# Dressing a nanobody for a helical surface: questions and answers

Q: What does the binder cover?

A: A patch built mostly from helices, where greasy side chains lie among charged ones. It belongs to a DUF6455 domain-containing protein from Rhodobacterales, and the binder is a nanobody. Both chains are numbered sequentially.

Target sequence: MDGSPDRLGDLSRHFWLARSVARVMGLNLSECIARGKLTEDQYARMITRCRAGGCAVMCEAWLATQTSRCDKAPSHCAIAEDLNRLAK

Starting nanobody: EVQLVESGGGVVQPGGSLRLSCAASGSYSDLFLMAWYRQAPGKQRELVALIFSNGSTRSADSVKGRFTISRVNAKDTVYLQMNSLRPEDTALYYCYMLEFLFYSDKEYWGQGTLVTVSS

Folding the sequences together gives this model.
């Protein structure tokens, strides 16, 4: 809140960023929900955390350079803890 | 397979209100999200609001406090209540569903309903 912008990052942009980073890690967030590894409330909160992270431009640049699967979320990612947990 | 049918679009003056409806039919998982996207002339399609099957919602800051996504009688119909409409809300509004599945996901789109806010 203190260092955060008055508004969250773009919903459309971050919805797909979160899914894209997950896919680079070999994760399908839809499958995670279907298998019970991730609840809908947890996913909704992940979307908000991603929007609050202030890293959209860096994340898009990072995604553009990925050529192979990553085992861990990038350090800039506001939802890294969530994604790394799902990857285990 | 899922079919999504939007309705409720129309022409309205600035400051006015509209309610969009999206009816989902067919066979689909108990776990999904539904959403409204919009596309203004010459612009990229943008996600306006989403709602999970458990009722949790998220909305774009550009519509926060003005638009509310909701559903009545689980998974069959989703609404977008649009209040305090502005000319920049003029767009083709699309219903969207993302179905959460064990081995894949499935995306479904409606054909869209036009909202025009004349200044």
């Amino acid at each position: 809140m203190d260092g955060s912008p008055d508004r969250l990052g773009d919903l459309s942009r971050h919805f797909w960023l979160a899914r894209s980073v997950a896919r680079v890690m070999g994760l399908n967030l839809s499958e995670c929900i279907a298998r019970g590894k991730l609840t809908e409330d947890q996913y909704a909160r992940m979307i908000t955390r991603c929007r609050a992270g202030g890293c959209a431009v860096m994340c898009e640049a990072w995604l553009a350079t990925q050529t192979s699967r990553c085992d861990k979320a990038p350090s800039h990612c506001a939802i890294a803890e969530d994604l790394n947990r799902l990857a285990k | 397979e899922v079919q999504l049918v939007e309705s409720g679009g129309g022409v309205v003056q600035p400051g006015g209100s509209l309610r969009l409806s999206c009816a989902a039919s067919g066979s689909y998982s108990d776990l999904f999200l539904m959403a409204w996207y919009r596309q203004a002339p010459g612009k990229q399609r943008e996600l306006v609001a989403l709602i999970f099957s458990n009722g949790s919602t998220r909305s774009a800051d550009s519509v926060k406090g003005r638009f509310t996504i909701s559903r009545v009688n689980a998974k069959d119909t989703v609404y977008l209540q649009m209040n305090s409409l502005r000319p920049e809300d003029t767009a083709l509004y699309y219903c969207y569903m993302l179905e959460f599945l064990f081995y894949s996901d499935k995306e479904y789109w409606g054909q869209g309903t036009l909202v025009t806010v004349s200044s």

The target offers L11, F15, I33, A34, Y43, A44 and I47 as nonpolar or aromatic ground. Around them sit basic R19, R35 and R51 and acidic D10, E40 and D41. In the starting model, the binder's L33, L47 and L50 meet F15, its F52 and F100 share Y43, and its D61 pairs with R51.

Q: How is each variant judged?

A: By computation alone: models supply the structures and also the verdict on whether binding rises, falls or holds, and nothing is measured. Each variant is compared with the current lead, the best design so far.

## L31W

Q: Would you kindly tell me whether the L31W variant is a gain or a loss for binding, in your view?

A: Seemingly a loss, and a large one, by prediction. In CDR1, the binder's L31 rests against the target's I33. With W31 the model settles on no trustworthy pose, so new contacts cannot be read. Perhaps the much larger tryptophan is hard to accommodate there. The starting design stays the current lead.

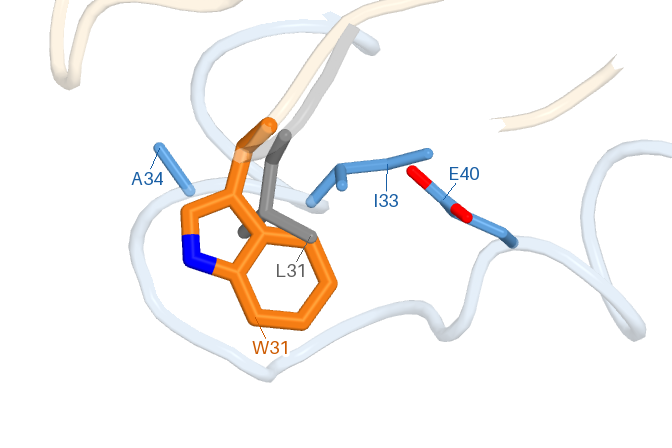
L31W laid onto the earlier design's pose, with the old side chain gray, the new one orange, and the target's I33, A34 and E40 blue. The close-ups each come from a single predicted structure, whose polar contacts are dashed; the text goes by what most predictions agree on, which may be fewer bonds.

## F100N/F102I

Q: Is binding to the target diminished in the F100N/F102I variant?

A: Yes, greatly diminished, the prediction says. Both residues are in CDR3. The binder's F100 covers the target's S30, I33 and Y43, while F102 lies on A34 and R35. The variant has no reliable pose. Polar asparagine is probably a poor substitute for an aromatic ring beside I33 and Y43, though the two replacements cannot be judged apart. The lead is unchanged.

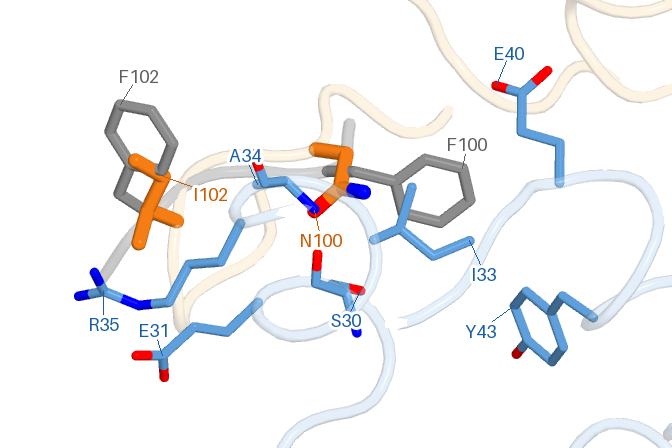
F100N/F102I laid onto the earlier design's pose, near the target's I33, A34, R35 and Y43.

## S56V

Q: Is S56V likely to be harmful to binding?

A: No, likely beneficial, with a plain predicted gain. In CDR2, the binder's S56 hydrogen-bonds to the target's D41; V56 gives that up and only grazes D41 and A44. Elsewhere, the binder's F100 also reaches E40, and its D105 gains a hydrogen bond to N28. Those distant gains may help, but the contacts at position 56 do not explain the result. S56V is carried forward in the new current lead.

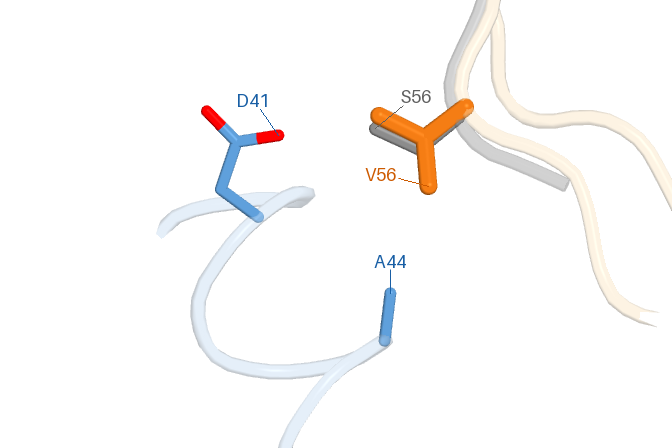
S56V beside the target's D41 and A44.

## D30R/R58L

Q: Would you kindly tell me whether the D30R/R58L variant is a gain or a loss for binding, in your view?

A: Seemingly a gain, a plain one by prediction. In CDR1, position 30 has no steady target contact before or after. In CDR2, the binder's R58 hydrogen-bonds to T48 and to the backbone of A44, and packs against A44. L58 instead packs against the target's L11 and I47, a nonpolar match that may favor it. The binder's E107 also gains a salt bridge with R19. The replacements are not separated, and both join the current lead.

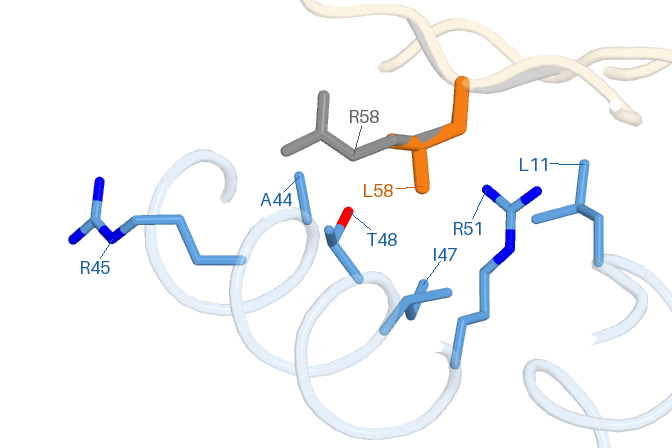
R58L among the target's L11, A44, I47 and T48.

## L98S

Q: Is binding to the target diminished in the L98S variant?

A: Yes, diminished, by a plain margin in the prediction. The binder's L98, in CDR3, packs against the target's R19; S98 has no steady contact. F32 picks up S30, I33 and E40, but F100 loses S30 and Y43, and D105 loses its salt bridge with R19. Small, polar serine likely cannot replace leucine's nonpolar bulk. L98 stays in the lead.

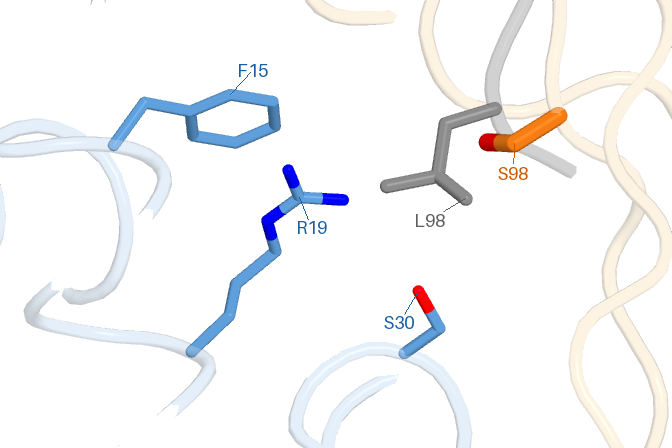
L98S near the target's F15, R19 and S30.

## F52L

Q: Is F52L likely to be harmful to binding?

A: Yes, likely harmful, with a large predicted loss. In CDR2, the binder's F52 packs against the target's E40, Y43 and A44. L52 keeps E40 and Y43 but drops A44, and the binder's F100 also loses Y43. Leucine is nonpolar too, so the missing aromatic ring is a plausible cause. The lead keeps F52.

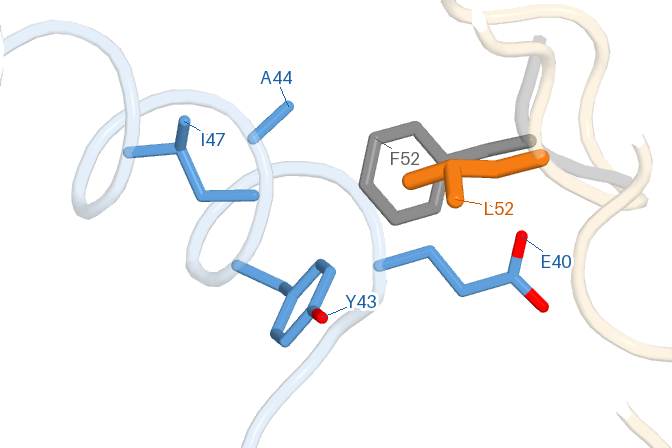
F52L near the target's E40, Y43 and A44.

## F100I/F102P

Q: Would you kindly tell me whether the F100I/F102P variant is a gain or a loss for binding, in your view?

A: Seemingly a loss, and a large one in the prediction. In CDR3, the binder's F100 packs against the target's S30, I33, E40 and Y43; I100 holds S30 and I33, adds A34, and loses E40 and Y43. F102 packs against A34 and R35, whereas P102 keeps A34 and makes a backbone hydrogen bond to R35. Losing the ring beside Y43 may matter, but this pair cannot settle it. The lead is unchanged.

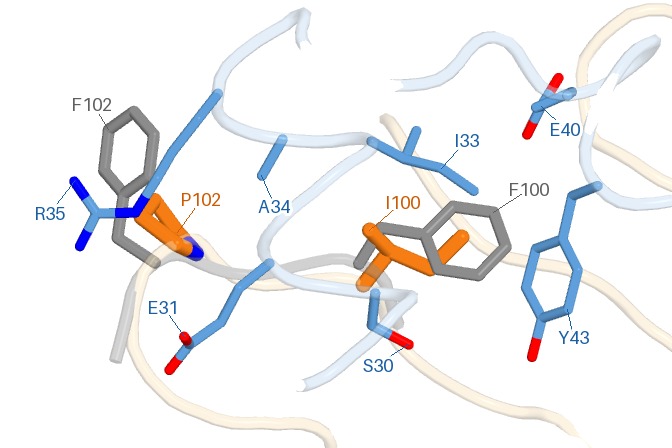
F100I/F102P near the target's I33, A34, R35 and Y43.

## F32R/E107S

Q: Is binding to the target diminished in the F32R/E107S variant?

A: No, it is undiminished, with about equal binding predicted. In CDR1, the binder's F32 only brushes the target's E40, and so does R32. In CDR3, E107 forms a salt bridge with R19 that S107 cannot. The binder's D105 still pairs with R19, which may soften that loss. With no gain, neither replacement is kept.

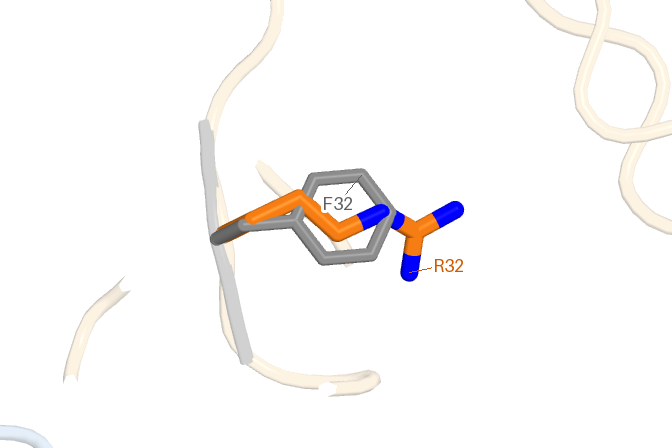
F32R, with no target residue close enough to be drawn.

## F32L

Q: Is F32L likely to be harmful to binding?

A: Yes, likely harmful, to a plain degree in the prediction. The binder's F32 merely skims the target's E40, while L32 packs against I33 and E40. That looks better locally, yet the binder's F100 loses Y43, and this aromatic contact may be worth more than the new ones. The lead keeps F32.

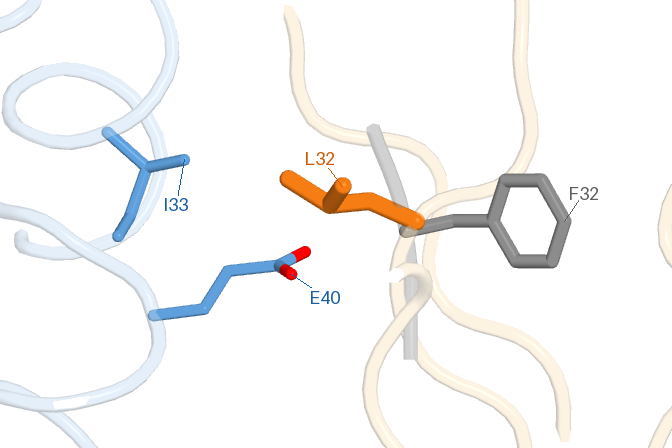
F32L near the target's I33 and E40.

## N54Y/V56E

Q: Would you kindly tell me whether the N54Y/V56E variant is a gain or a loss for binding, in your view?

A: Seemingly a loss, and a large one, by prediction. In CDR2, the binder's N54 makes a backbone hydrogen bond to the target's E40, packs against it, and hydrogen-bonds to D41. V56 lightly touches D41 and A44. The variant yields no dependable pose. Glutamate beside acidic D41 probably invites repulsion, but tyrosine's share is unknown. Both original residues stay in the lead.

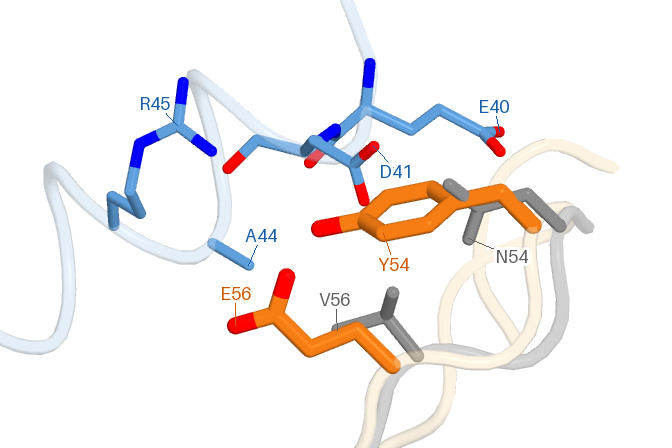
N54Y/V56E laid onto the earlier design's pose, near the target's E40, D41 and A44.

## S104G/D105E

Q: Is binding to the target diminished in the S104G/D105E variant?

A: No; it is enhanced, with a plain predicted gain. In CDR3, the binder's S104 barely meets the target's N28, while G104 makes a backbone hydrogen bond to E31. D105 has salt bridges with R19 and R23 and a hydrogen bond to N28. E105 keeps the R19 bridge, and hydrogen-bonds to and packs against S30. The binder's L58 gains A44, though F102 loses A34. Glutamate preserves the negative charge that suits R19, but the pair's credit stays shared. Both replacements enter the current lead.

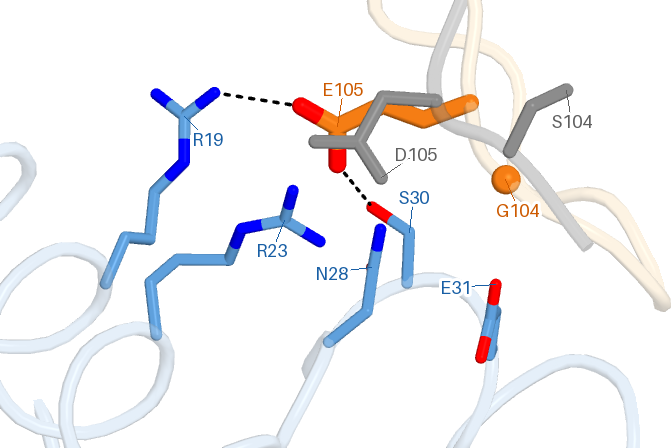
S104G/D105E near the target's R19, R23, S30 and E31.

## L33I

Q: Is L33I likely to be harmful to binding?

A: No, likely neutral, as predicted. In CDR1, the binder's residue 33 packs against the target's F15 as either leucine or isoleucine. The binder's L31 gains the target's I33, while L50 loses F15 and S53 loses its backbone hydrogen bond to E40. Similar nonpolar bulk probably explains the even result. The lead keeps L33.

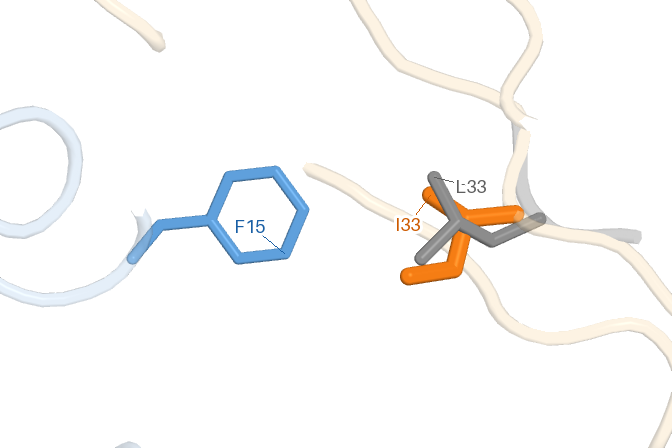
L33I beside the target's F15.

## L98V/F102Y

Q: Would you kindly tell me whether the L98V/F102Y variant is a gain or a loss for binding, in your view?

A: Seemingly neither; a wash, by prediction. In CDR3, the binder's L98 lightly touches the target's F15, R19 and S30; V98 touches only S30. F102 and Y102 alike pack against R35 and make a backbone hydrogen bond to it. The binder's L31 also gains I33. Tyrosine retains an aromatic ring, which may be why little changes. Neither replacement is kept.

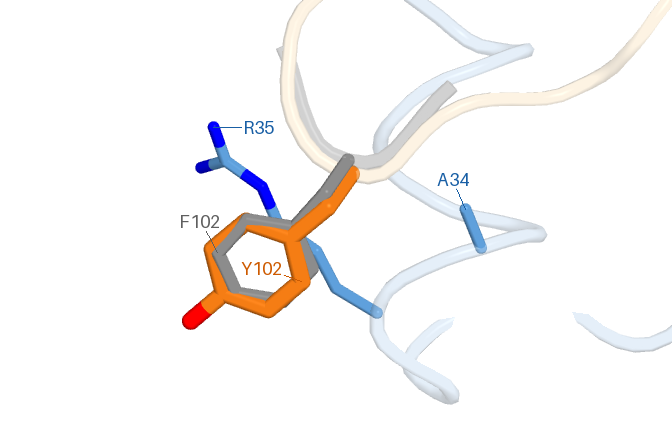
F102Y near the target's A34 and R35.

## L98M/Y103V

Q: Is binding to the target diminished in the L98M/Y103V variant?

A: No, it is undiminished, with roughly equal binding predicted. In CDR3, the binder's M98 packs against the target's F15, which L98 only grazes. Y103 packs against R35, but V103 just touches E31 and R35. The nonpolar contact gained at F15 may offset the weaker one at R35, though the pair leaves this open. The lead is unchanged.

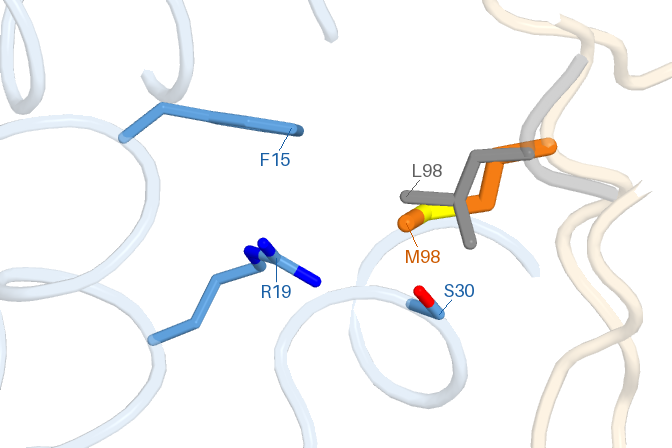
L98M near the target's F15, R19 and S30.

## L58I

Q: Is L58I likely to be harmful to binding?

A: No, likely neutral, in the model's judgement. In CDR2, the binder's L58 and I58 both pack against the target's L11, A44 and I47. Its neighbor S59 loses a backbone hydrogen bond to R51. The two side chains are equally nonpolar and alike in size, which fits a tie. L58 remains in the lead.

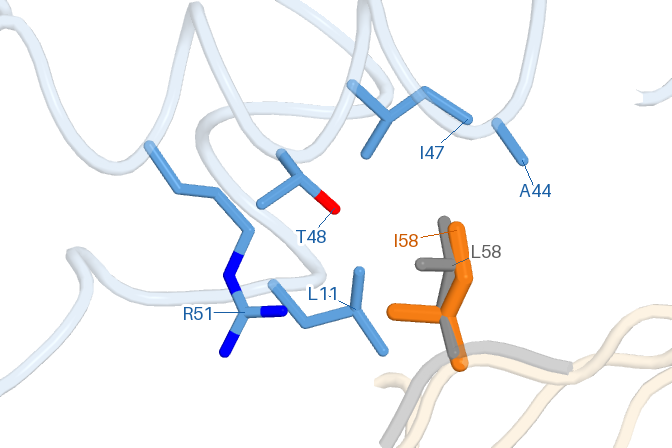
L58I among the target's L11, A44 and I47.

## Y103I/G104L

Q: Would you kindly tell me whether the Y103I/G104L variant is a gain or a loss for binding, in your view?

A: Seemingly a loss, and a large one, by prediction. In CDR3, the binder's Y103 packs against the target's R35, while I103 only grazes N28 and E31. G104's backbone hydrogen bond to E31 vanishes with L104. F100 also loses Y43, and F102 its backbone hydrogen bond to R35. Since Y103V is tolerated alongside L98M, leucine's bulk at 104 is a reasonable suspect, but not a proven one. The lead keeps Y103 and G104.

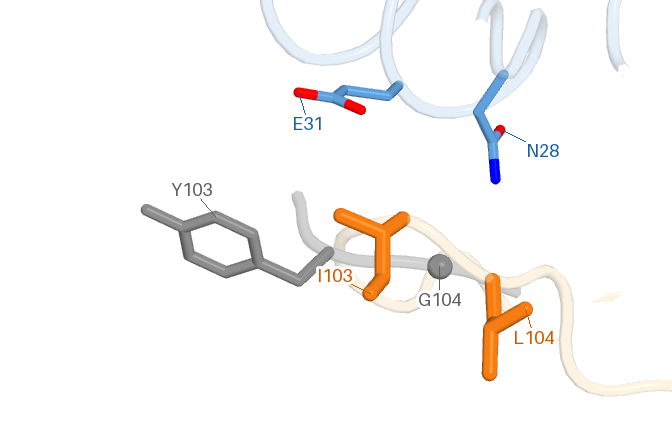
Y103I/G104L with the old binder laid onto the new pose, near the target's N28 and E31.

## F32L/F102P

Q: Is binding to the target diminished in the F32L/F102P variant?

A: No, it is undiminished, with about the same binding predicted. The binder's F32, in CDR1, grazes the target's E40; L32 has no steady contact. In CDR3, P102 trades packing on R35 for packing on A34 and keeps the backbone hydrogen bond to R35. The binder's L31 gains A34. Those retained and added contacts may balance the losses. Neither replacement is carried forward.

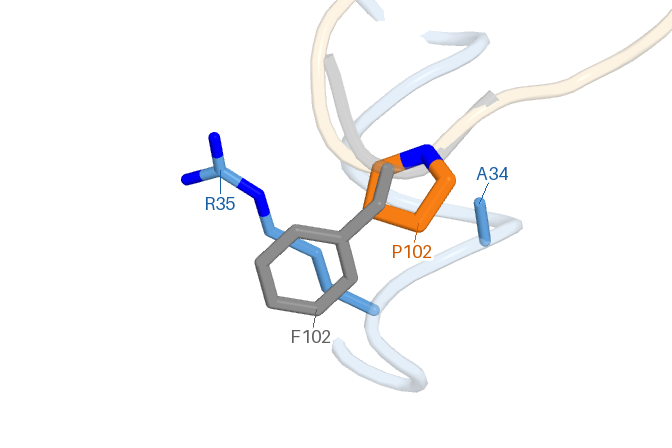
F102P near the target's A34 and R35.

## The best design

Q: Which design finishes as the lead?

A: The S104G/D105E variant, which also carries S56V, D30R and R58L. Its binding is predicted to be far better than the starting design's, and its modelled interface is confident.

Final nanobody: EVQLVESGGGVVQPGGSLRLSCAASGSYSRLFLMAWYRQAPGKQRELVALIFSNGVTLSADSVKGRFTISRVNAKDTVYLQMNSLRPEDTALYYCYMLEFLFYGEKEYWGQGTLVTVSS

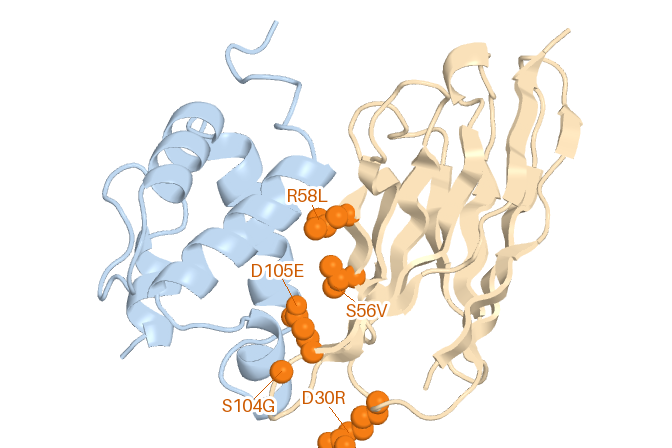
The whole final complex, with the target pale blue, the binder pale orange, and the side chains that differ from the start as orange spheres.

## What this target wants

Q: What should a reader carry away?

A: The predictions favor aromatic rings at the binder's positions 52 and 100, against the target's Y43 and its neighbors. F52L alone is costly, and both variants that replace F100 fare badly, though each also changes F102. Position 102 looks more forgiving, since tyrosine and proline are tolerated in later pairs.

Nonpolar, aliphatic side chains suit position 33 against F15 and position 58 against L11, A44 and I47. Position 98 also seems to want a nonpolar side chain: serine is worse, while valine and methionine pass in pairs. An acid at 105 suits R19, and glycine at 104 allows a backbone hydrogen bond to E31, although their gain is shared.

The predictions advise against tryptophan at 31. They also caution against adding negative charge at 56 near D41, or bulk at 104, but those warnings come from paired replacements and remain tentative.